# Antibody Fv design review: ribosomal protein uL24

The target was large ribosomal subunit protein uL24 from Sulfurimonas denitrificans.

Target sequence: MAKFKFKKGDTVEIIAGDDRGTKATVLAVLPKKNKVIVEGCKIVKKAIKPTEENTKGGHLNKEMPIDVSNVRKVEA

Starting Fv: VH: QVQLVQSGAEVKKPGASVKVSCKASGYTFTGRLMHWVRQAPGQGLEWMGRIMPHSGKTKYAPRLQDRVTMTRDTSTSTVYMELSSLRSEDTAVYYCARSSFRSFAYWGQGTTVTVSS VL: DVVMTQSPLSLPVTLGQPASISCKSSQSLLTDYGLTRLNWFQQRPGQSPRRLIYEASNRDSGVPDRFSGSGSGTDFTLKISRVEAEDVGVYYCMQSFQLPFTFGQGTRLEIK

Co-folded model of the target and the binder:
């Protein structure tokens, strides 16, 4: 079976989108989806609806998967 | 070997500002996030925010976002944290910490900031 | 914000005996891709914090194998199989699932 190009801990550069030019570390790989999770990149900020226990709500800030076509491996 | 060396202790009056530096060495400065964490005397740890040194993009803790500014100088591999409108509650040891696997494997030695009237 | 609750807050332990520290989060720390964003730190008296565990169970380089982390979802445990004198200090859990990162209150471990 051919190896996936990226592995956890690799340093990569984002080559498209809002984070273009950013160098950061792979937190996880998703080989079947052809995606990686890159620390600090493609952050989604979603409003979390208020509940009875948390009447103010809040925001979710986490990295979303990035297609490998939008990253390249760089030397650390 | 990764090292984070912070500027020296500061004594400030309420209402002033403080700017703490963190000089990084032993790795590619622009390739890792830098975080700031503080610890009031006898208390636990509080995350303040982080900066992406390559782009300068920041995220701050909501409690502090109106008073904290993080910057960097890539030519000196140095990150700065500035906290304005200081209060006595801001008396703490301030740490820089380099990211590793969305966590903190490397920490500066700490910078004591004392805010007293 | 994710609330992290540690217990006990004070943990006197006889030298050479096991110790166990609990950390509970107000929501799951498990990502959609199977990583649990729970970290453990040790802070010896007068020192900067030191990472022990990341991703709930991965021991950091140079950390003795008597330290182990376990748990999933919202309930986590740090265990020390045989406490040594050098283990005195405060232990913190931290969630890094979402910003802002938040810490537990700390557990002070001391030799009785």
């Amino acid at each position: 079976m051919a190896k996936f190009k990226f592995k956890k801990g690799d340093t990569v550069e984002i080559i498209a989108g809002d984070d273009r030019g950013t160098k950061a570390t792979v937190l996880a790989v998703l080989p079947k989806k052809n995606k990686v999770i890159v620390e600090g990149c493609k952050i989604v900020k979603k409003a979390i609806k208020p509940t009875e226990e948390n009447t103010k709500g809040g925001h979710l800030n986490k990295e979303m998967p990035i297609d490998v076509s939008n990253v390249r491996k760089v030397e650390a | 070997q990764v090292q984070l060396v912070q500027s020296g202790a500061e004594v400030k009056k309420p209402g002033a500002s403080v700017k703490v530096s963190c000089k990084a060495s032993g790795y590619t400065f622009t390739g890792r996030l830098m975080h700031w964490v503080r610890q009031a005397p006898g208390q636990g740890l509080e995350w303040m925010g982080r900066i992406m040194p390559h782009s300068g993009k920041t995220k701050y803790a909501p409690r502090l976002q109106d008073r904290v500014t993080m910057t960097r100088d890539t030519s000196t591999s140095t990150v700065y944290m500035e906290l304005s409108s200081l209060r006595s509650e801001d008396t703490a040891v301030y740490y820089c910490a380099r990211s590793s696997f969305r966590s903190f494997a490397y920490w500066g030695q700490g910078t004591t900031v004392t805010v007293s009237s | 914000d994710v609330v992290m609750t540690q217990s006990p807050l004070s943990l006197p332990v006889t030298l050479g005996q096991p110790a166990s520290i609990s950390c509970k989060s107000s929501q799951s720390l498990l990502t959609d891709y199977g990583l649990t964003r729970l970290n453990w730190f040790q802070q010896r008296p007068g020192q900067s914090p030191r990472r022990l565990i990341y991703e709930a169970s991965n021991r950091d380089s140079g950390v003795p194998d008597r330290f182990s982390g376990s748990g999933s979802g919202t309930d986590f445990t740090l265990k020390i199989s045989r406490v040594e004198a050098e283990d005195v200090g405060v232990y913190y859990c931290m969630q890094s699932f979402q910003l802002p990162f938040t810490f537990g209150q700390g557990t002070r471990l001391e030799i009785k």

None of these binders was made or assayed, so all structures and binding effects are predictions.

## The CDR-H1 and CDR-L1 edges, and CDR-H2

The first mutant carried H:G31N (H: and L: mark the binder's heavy and light chains, each numbered sequentially; target residues have no prefix). H:Gly31, in CDR-H1, had only grazed Lys23, Ala24 and Thr25. In this mutant, the predicted bond with the target was stronger than in the starting design. H:Asn31 rested against Thr11 and hydrogen-bonded to the backbone of Glu75. A small polar side chain probably reached surface that glycine could not, and the replacement was carried forward.

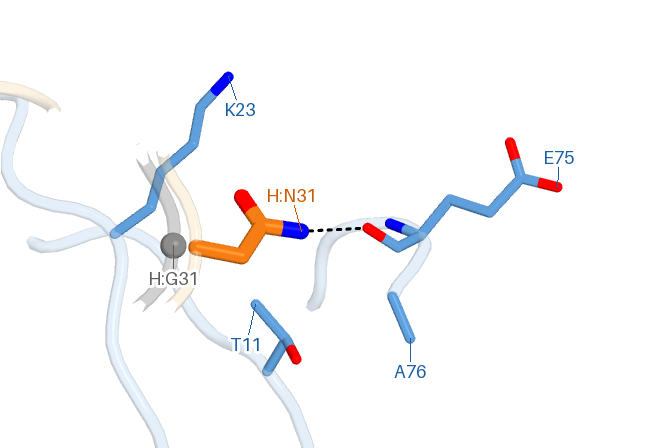
H:G31N is shown with the old residue in gray, the new one in orange, and target residues Thr11, Lys23, Glu75 and Ala76 in blue. In every panel, a dashed line is a polar contact in that particular model; the text follows the consensus of the predictions, so the two can differ.

L:R37Y replaced a CDR-L1 arginine that had made only marginal contact with Leu27. Against the target, this mutant was predicted to perform better than the best design so far. The tyrosine was no more engaged with Leu27, but contacts appeared elsewhere: H:Arg50 hydrogen-bonded to the Gly40 backbone, H:Lys59 met Ile43, and L:Tyr33 met Leu30. The benefit may have been indirect, perhaps from removing a positive charge near a lysine-rich target. The replacement was kept.

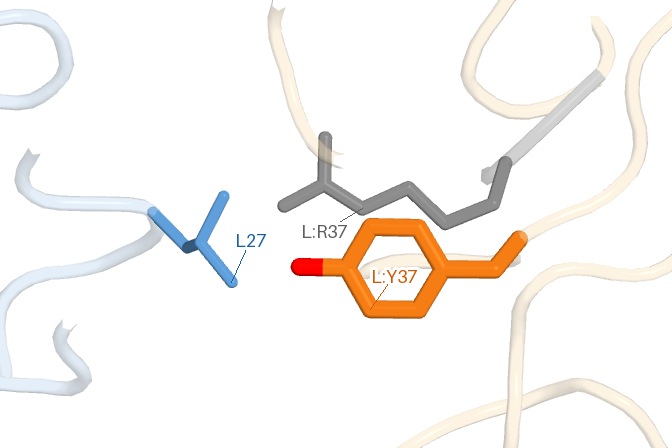
L:R37Y is shown beside target residue Leu27.

H:R50D reversed the charge of the CDR-H2 arginine that hydrogen-bonded to the Gly40 backbone. The change left the binder's modelled hold neither tighter nor looser. The aspartate had no lasting contact with the target, and H:His54 shifted its packing from Lys23 to Thr22. The bond to Gly40 therefore seemed to contribute little. The replacement was not adopted.

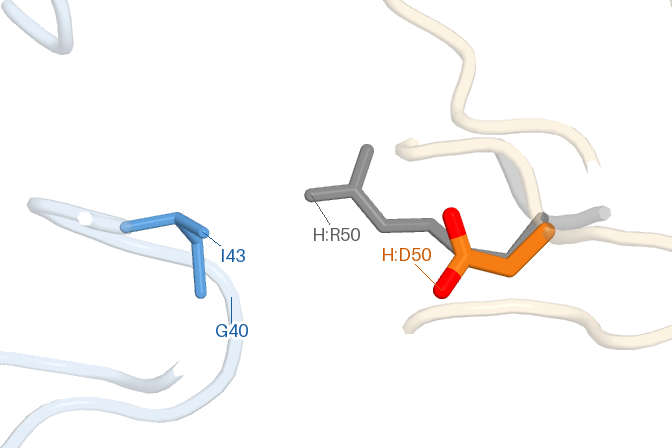
H:R50D is shown with target residues Gly40 and Ile43.

## CDR-L1 and the surface around Leu27 and Lys62

L:Y37Q exchanged the tyrosine that skimmed Leu27 for a neutral amide. In this mutant, the computed bond with the target was about as strong as in the best design so far. The glutamine made no persistent contact. L:Asp32 gained a salt bridge to Lys62, while L:Phe97 lost contact with that lysine and L:Tyr33 with Leu30. Since glutamine served as well as tyrosine, the earlier gain probably owed more to losing arginine than to adding a ring. L:Tyr37 stayed.

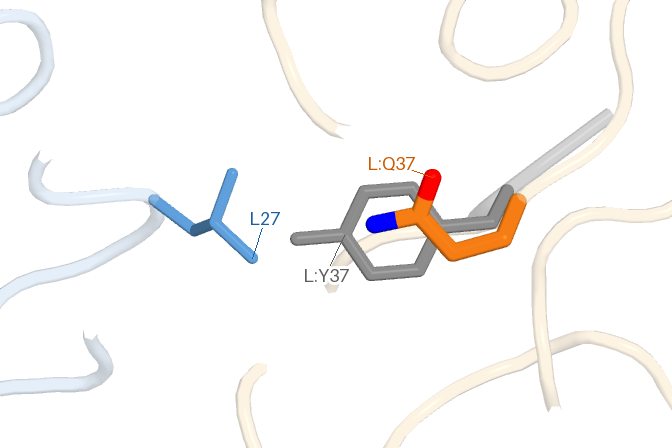
L:Y37Q is shown beside target residue Leu27.

L:Y33M replaced the tyrosine that lay across the hydrophobic patch of Ala28, Leu30 and Ile37. Against the target, this mutant was predicted to perform far worse than the best design so far. Methionine touched the same residues, so the contacts alone did not explain the loss. A broad, rigid ring may have covered the patch better than a flexible chain could. The tyrosine was retained.

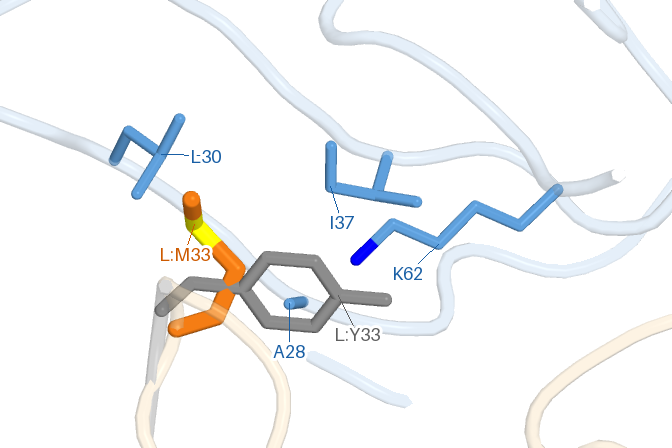
L:Y33M is shown with target residues Ala28, Leu30, Ile37 and Lys62.

L:T31D put a negative charge in CDR-L1 where threonine had lightly brushed Lys62. The expected effect was a looser hold on the target. This was despite a new salt bridge from L:Asp31 to Lys62; meanwhile, L:Tyr33 lost Ala28 and picked up Pro65. The bridge may not have repaid the cost of disturbing that tyrosine, or of placing another carboxylate beside L:Asp32. The replacement was dropped.

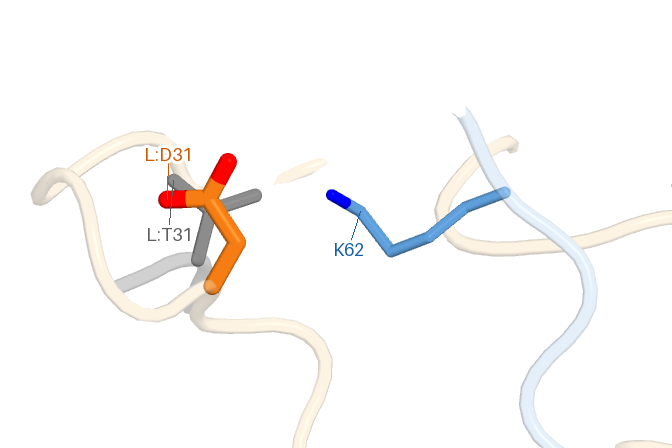
L:T31D is shown beside target residue Lys62.

## The heavy chain over Glu39 and Glu63

H:L33I substituted an isomer for the CDR-H1 leucine that leaned on Glu39. The mutant's predicted bond with the target was about as strong as that of the best design so far. Isoleucine kept the Glu39 contact, although H:Arg50 lost Gly40, H:Lys59 lost Ile43 and L:Tyr33 lost Leu30. Either aliphatic shape apparently fitted, and those other contacts seemed to matter little. H:Leu33 remained.

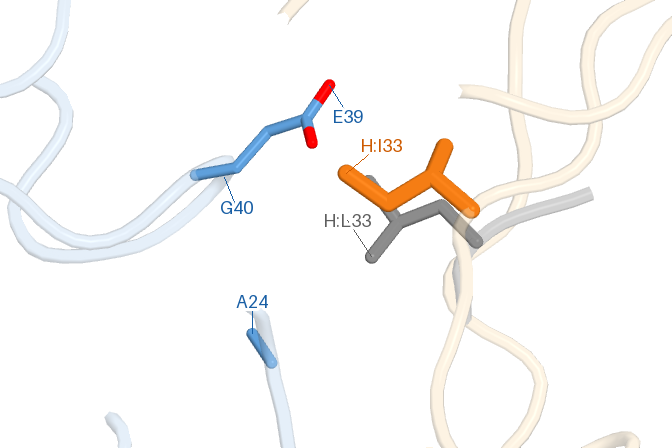
H:L33I is shown with target residues Ala24, Glu39 and Gly40.

H:R102F replaced the CDR-H3 arginine that lay against Leu27 and formed a salt bridge with Glu63. In the predictions, this mutant performed worse against the target than the best design so far. Phenylalanine contacted Leu27, Glu39 and Glu63 but could not form the bridge. Elsewhere, H:His54 gained Thr22 and H:Arg50 lost its bond to Gly40. A nonpolar ring was probably a poor partner for the acidic side chains, and it was not kept.

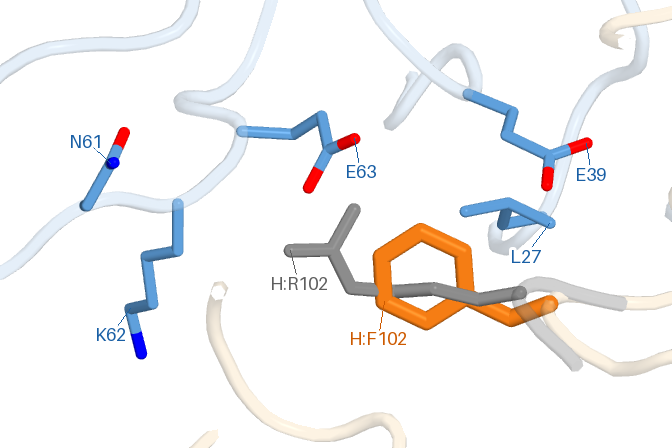
H:R102F is shown with target residues Leu27, Glu39, Asn61, Lys62 and Glu63.

H:R102K exchanged the same arginine, with its Leu27 contact and Glu63 bridge, for lysine. The modelled hold on the target became much tighter. Lysine preserved both interactions and also nestled against Glu63. H:Thr30 and H:Asn31 gained hydrogen bonds to Lys23, as did L:Gln98 to the Asn61 backbone. Packing was lost between H:His54 and Gly21, H:Phe101 and Gly9, and L:Tyr33 and Leu30. The slimmer cation probably fitted the site more closely while keeping the charge pair. This mutant became the best design so far.

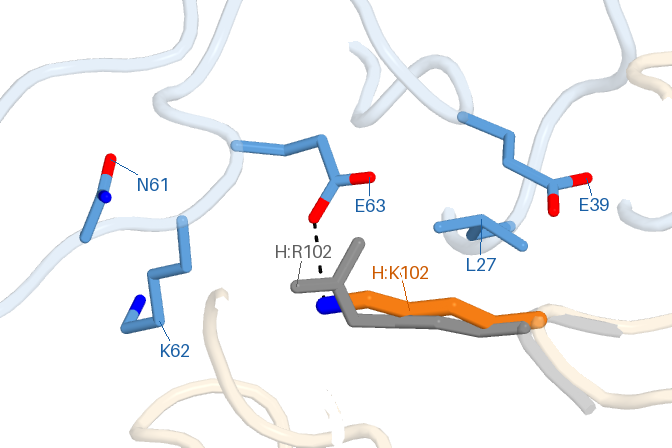
H:R102K is shown with target residues Leu27, Glu39, Asn61, Lys62 and Glu63.

## CDR-H1 and CDR-L1 on the target's strands

H:R32H altered the CDR-H1 arginine that hydrogen-bonded to Thr11 and rested on Thr25. In this mutant, the bond with the target was predicted to be about as strong as in the best design so far. Histidine kept only a faint contact with Thr25, which suggested that the arginine's interactions brought little net benefit. The replacement was not carried forward.

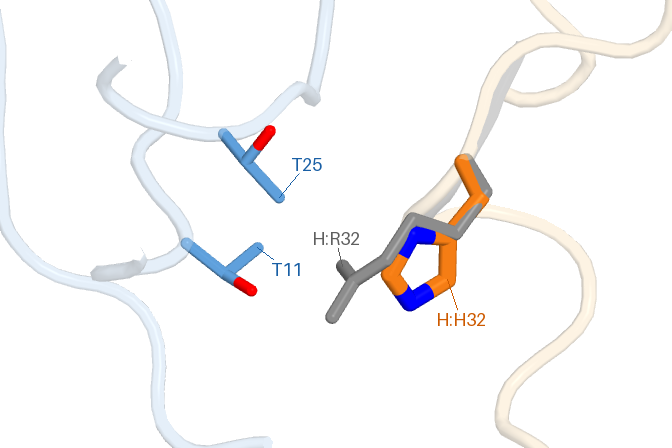
H:R32H is shown with target residues Thr11 and Thr25.

L:Y33I put a branched aliphatic residue in place of the tyrosine, which at this stage contacted Ala28 and Ile37. Its computed performance against the target was worse than that of the best design so far. Isoleucine reached Leu30 as well as Ala28 and Ile37, so touching more of the patch was not enough. As with methionine, the likely shortfall was the missing ring or its hydroxyl. L:Tyr33 stayed.

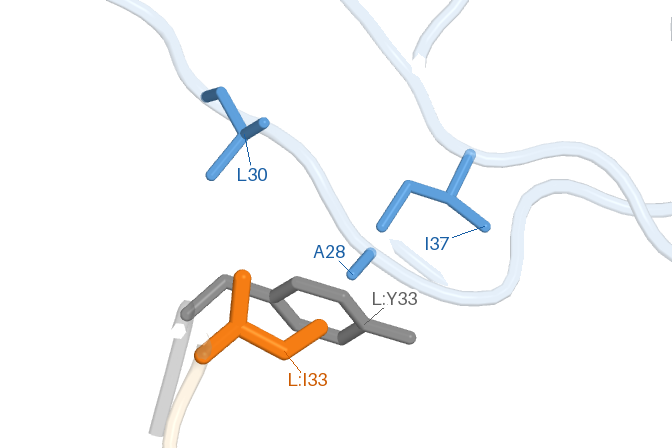
L:Y33I is shown with target residues Ala28, Leu30 and Ile37.

## CDR-H3 and neighboring CDR-H2

H:F104P changed a CDR-H3 phenylalanine that had no consistent contact with the target. The predicted hold was neither tighter nor looser. Proline did not engage the target either, and the hydrogen bonds from H:Thr30 and H:Asn31 to Lys23 disappeared, suggesting that they were dispensable. H:Phe104 was retained.

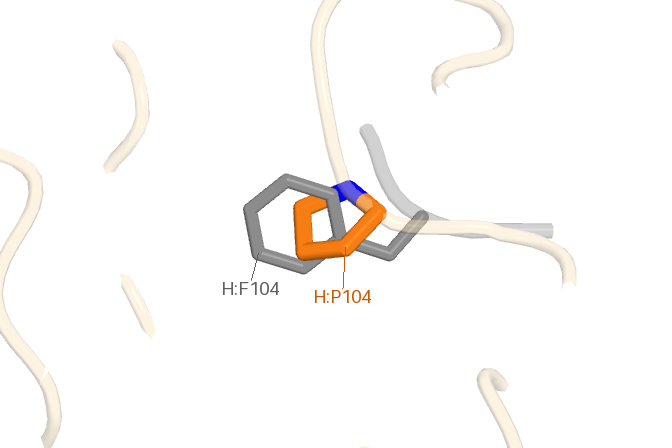
H:F104P is shown with no target residue near enough to be drawn.

H:K102V replaced the lysine that contacted Leu27 and paired with Glu63. In this mutant, the modelled bond with the target was far weaker than in the best design so far. Valine touched Leu27 and Glu39, and its backbone hydrogen-bonded to Glu39, but the Glu63 bridge was gone. H:Phe101 regained Gly9, while the Lys23 hydrogen bonds and the contact of H:Arg32 with Thr25 were lost. Together with the phenylalanine result, this pointed to a need for a positive charge that reached Glu63. H:Lys102 stayed.

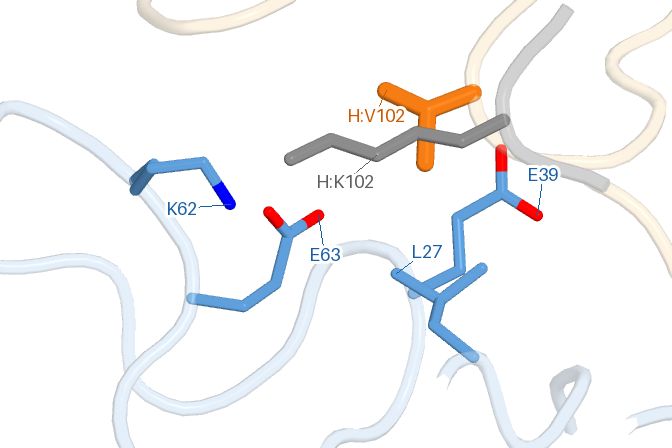
H:K102V is shown with target residues Leu27, Glu39, Lys62 and Glu63.

H:R50L placed a hydrophobic residue where arginine had bonded to the Gly40 backbone. Against the target, the mutant was predicted to perform on par with the best design so far. Leucine found no stable partner. The H:Lys102 backbone gained a hydrogen bond to Glu39 and L:Leu99 met Ile43, while the Lys23 hydrogen bonds were again lost. With both aspartate and leucine tolerated, this position appeared permissive. The replacement was not adopted.

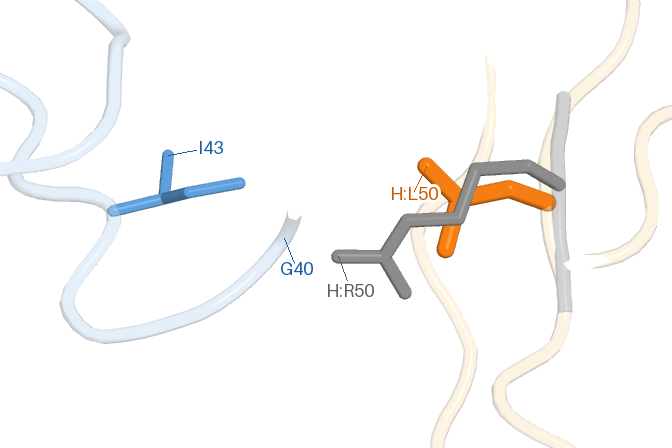
H:R50L is shown with target residues Gly40 and Ile43.

H:S99R introduced a long cation in place of the CDR-H3 serine that hydrogen-bonded to Glu39. The expected hold on the target became much looser. Arginine lost that hydrogen bond, lay against Leu27 and Glu39, and formed a salt bridge with Glu63. H:Thr30, H:Asn31 and H:His54 all lost contacts with Lys23, while other contacts formed at Thr25, Gly21 and Gly9. The arginine probably crowded a site that H:Lys102 already served, bringing like charges together. H:Ser99 was kept.

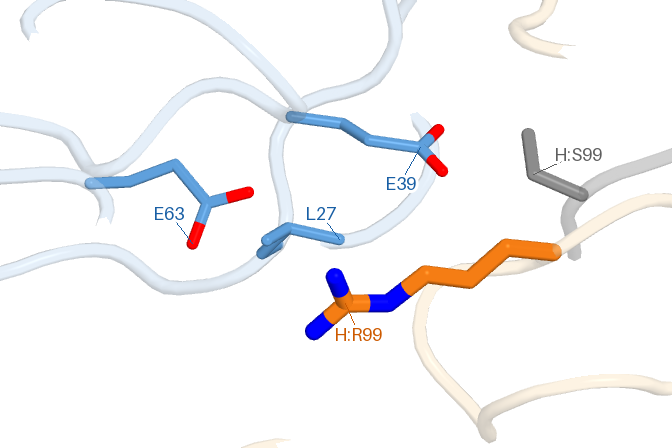
H:S99R is shown with target residues Leu27, Glu39 and Glu63.

## The whole interface

The best design overall was H:G31N/H:R102K/L:R37Y. It was predicted to bind far better than the starting design, and its interface was modelled with confidence.

Final Fv: VH: QVQLVQSGAEVKKPGASVKVSCKASGYTFTNRLMHWVRQAPGQGLEWMGRIMPHSGKTKYAPRLQDRVTMTRDTSTSTVYMELSSLRSEDTAVYYCARSSFKSFAYWGQGTTVTVSS VL: DVVMTQSPLSLPVTLGQPASISCKSSQSLLTDYGLTYLNWFQQRPGQSPRRLIYEASNRDSGVPDRFSGSGSGTDFTLKISRVEAEDVGVYYCMQSFQLPFTFGQGTRLEIK

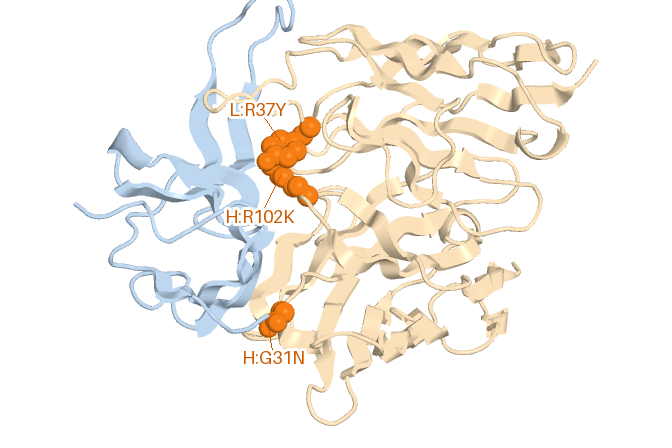
The final complex is shown with the target in pale blue, the binder in pale orange, and the side chains changed by H:G31N/H:R102K/L:R37Y as orange spheres.

Among the positions tested, the predictions placed most weight on H:102, H:99 and L:33. They favored a cation at H:102, lysine above arginine, lying across Leu27 and pairing with Glu63. They also favored a small hydrogen-bonding serine at H:99 facing Glu39, and tyrosine at L:33 over Ala28 and Ile37. At the edges, they preferred asparagine to glycine at H:31, and neutral tyrosine or glutamine to arginine at L:37. H:32, H:33, H:50 and H:104 tolerated the replacements tried.

Other modelled contacts, including H:Lys57 with Asp19, L:Glu55 with Lys8, and CDR-L3 along His59 to Lys62, were never probed directly, so their importance remained unknown. The predictions argued against nonpolar residues at H:102, methionine or isoleucine at L:33, arginine at H:99 and aspartate at L:31, even though those last two replacements each formed a new salt bridge.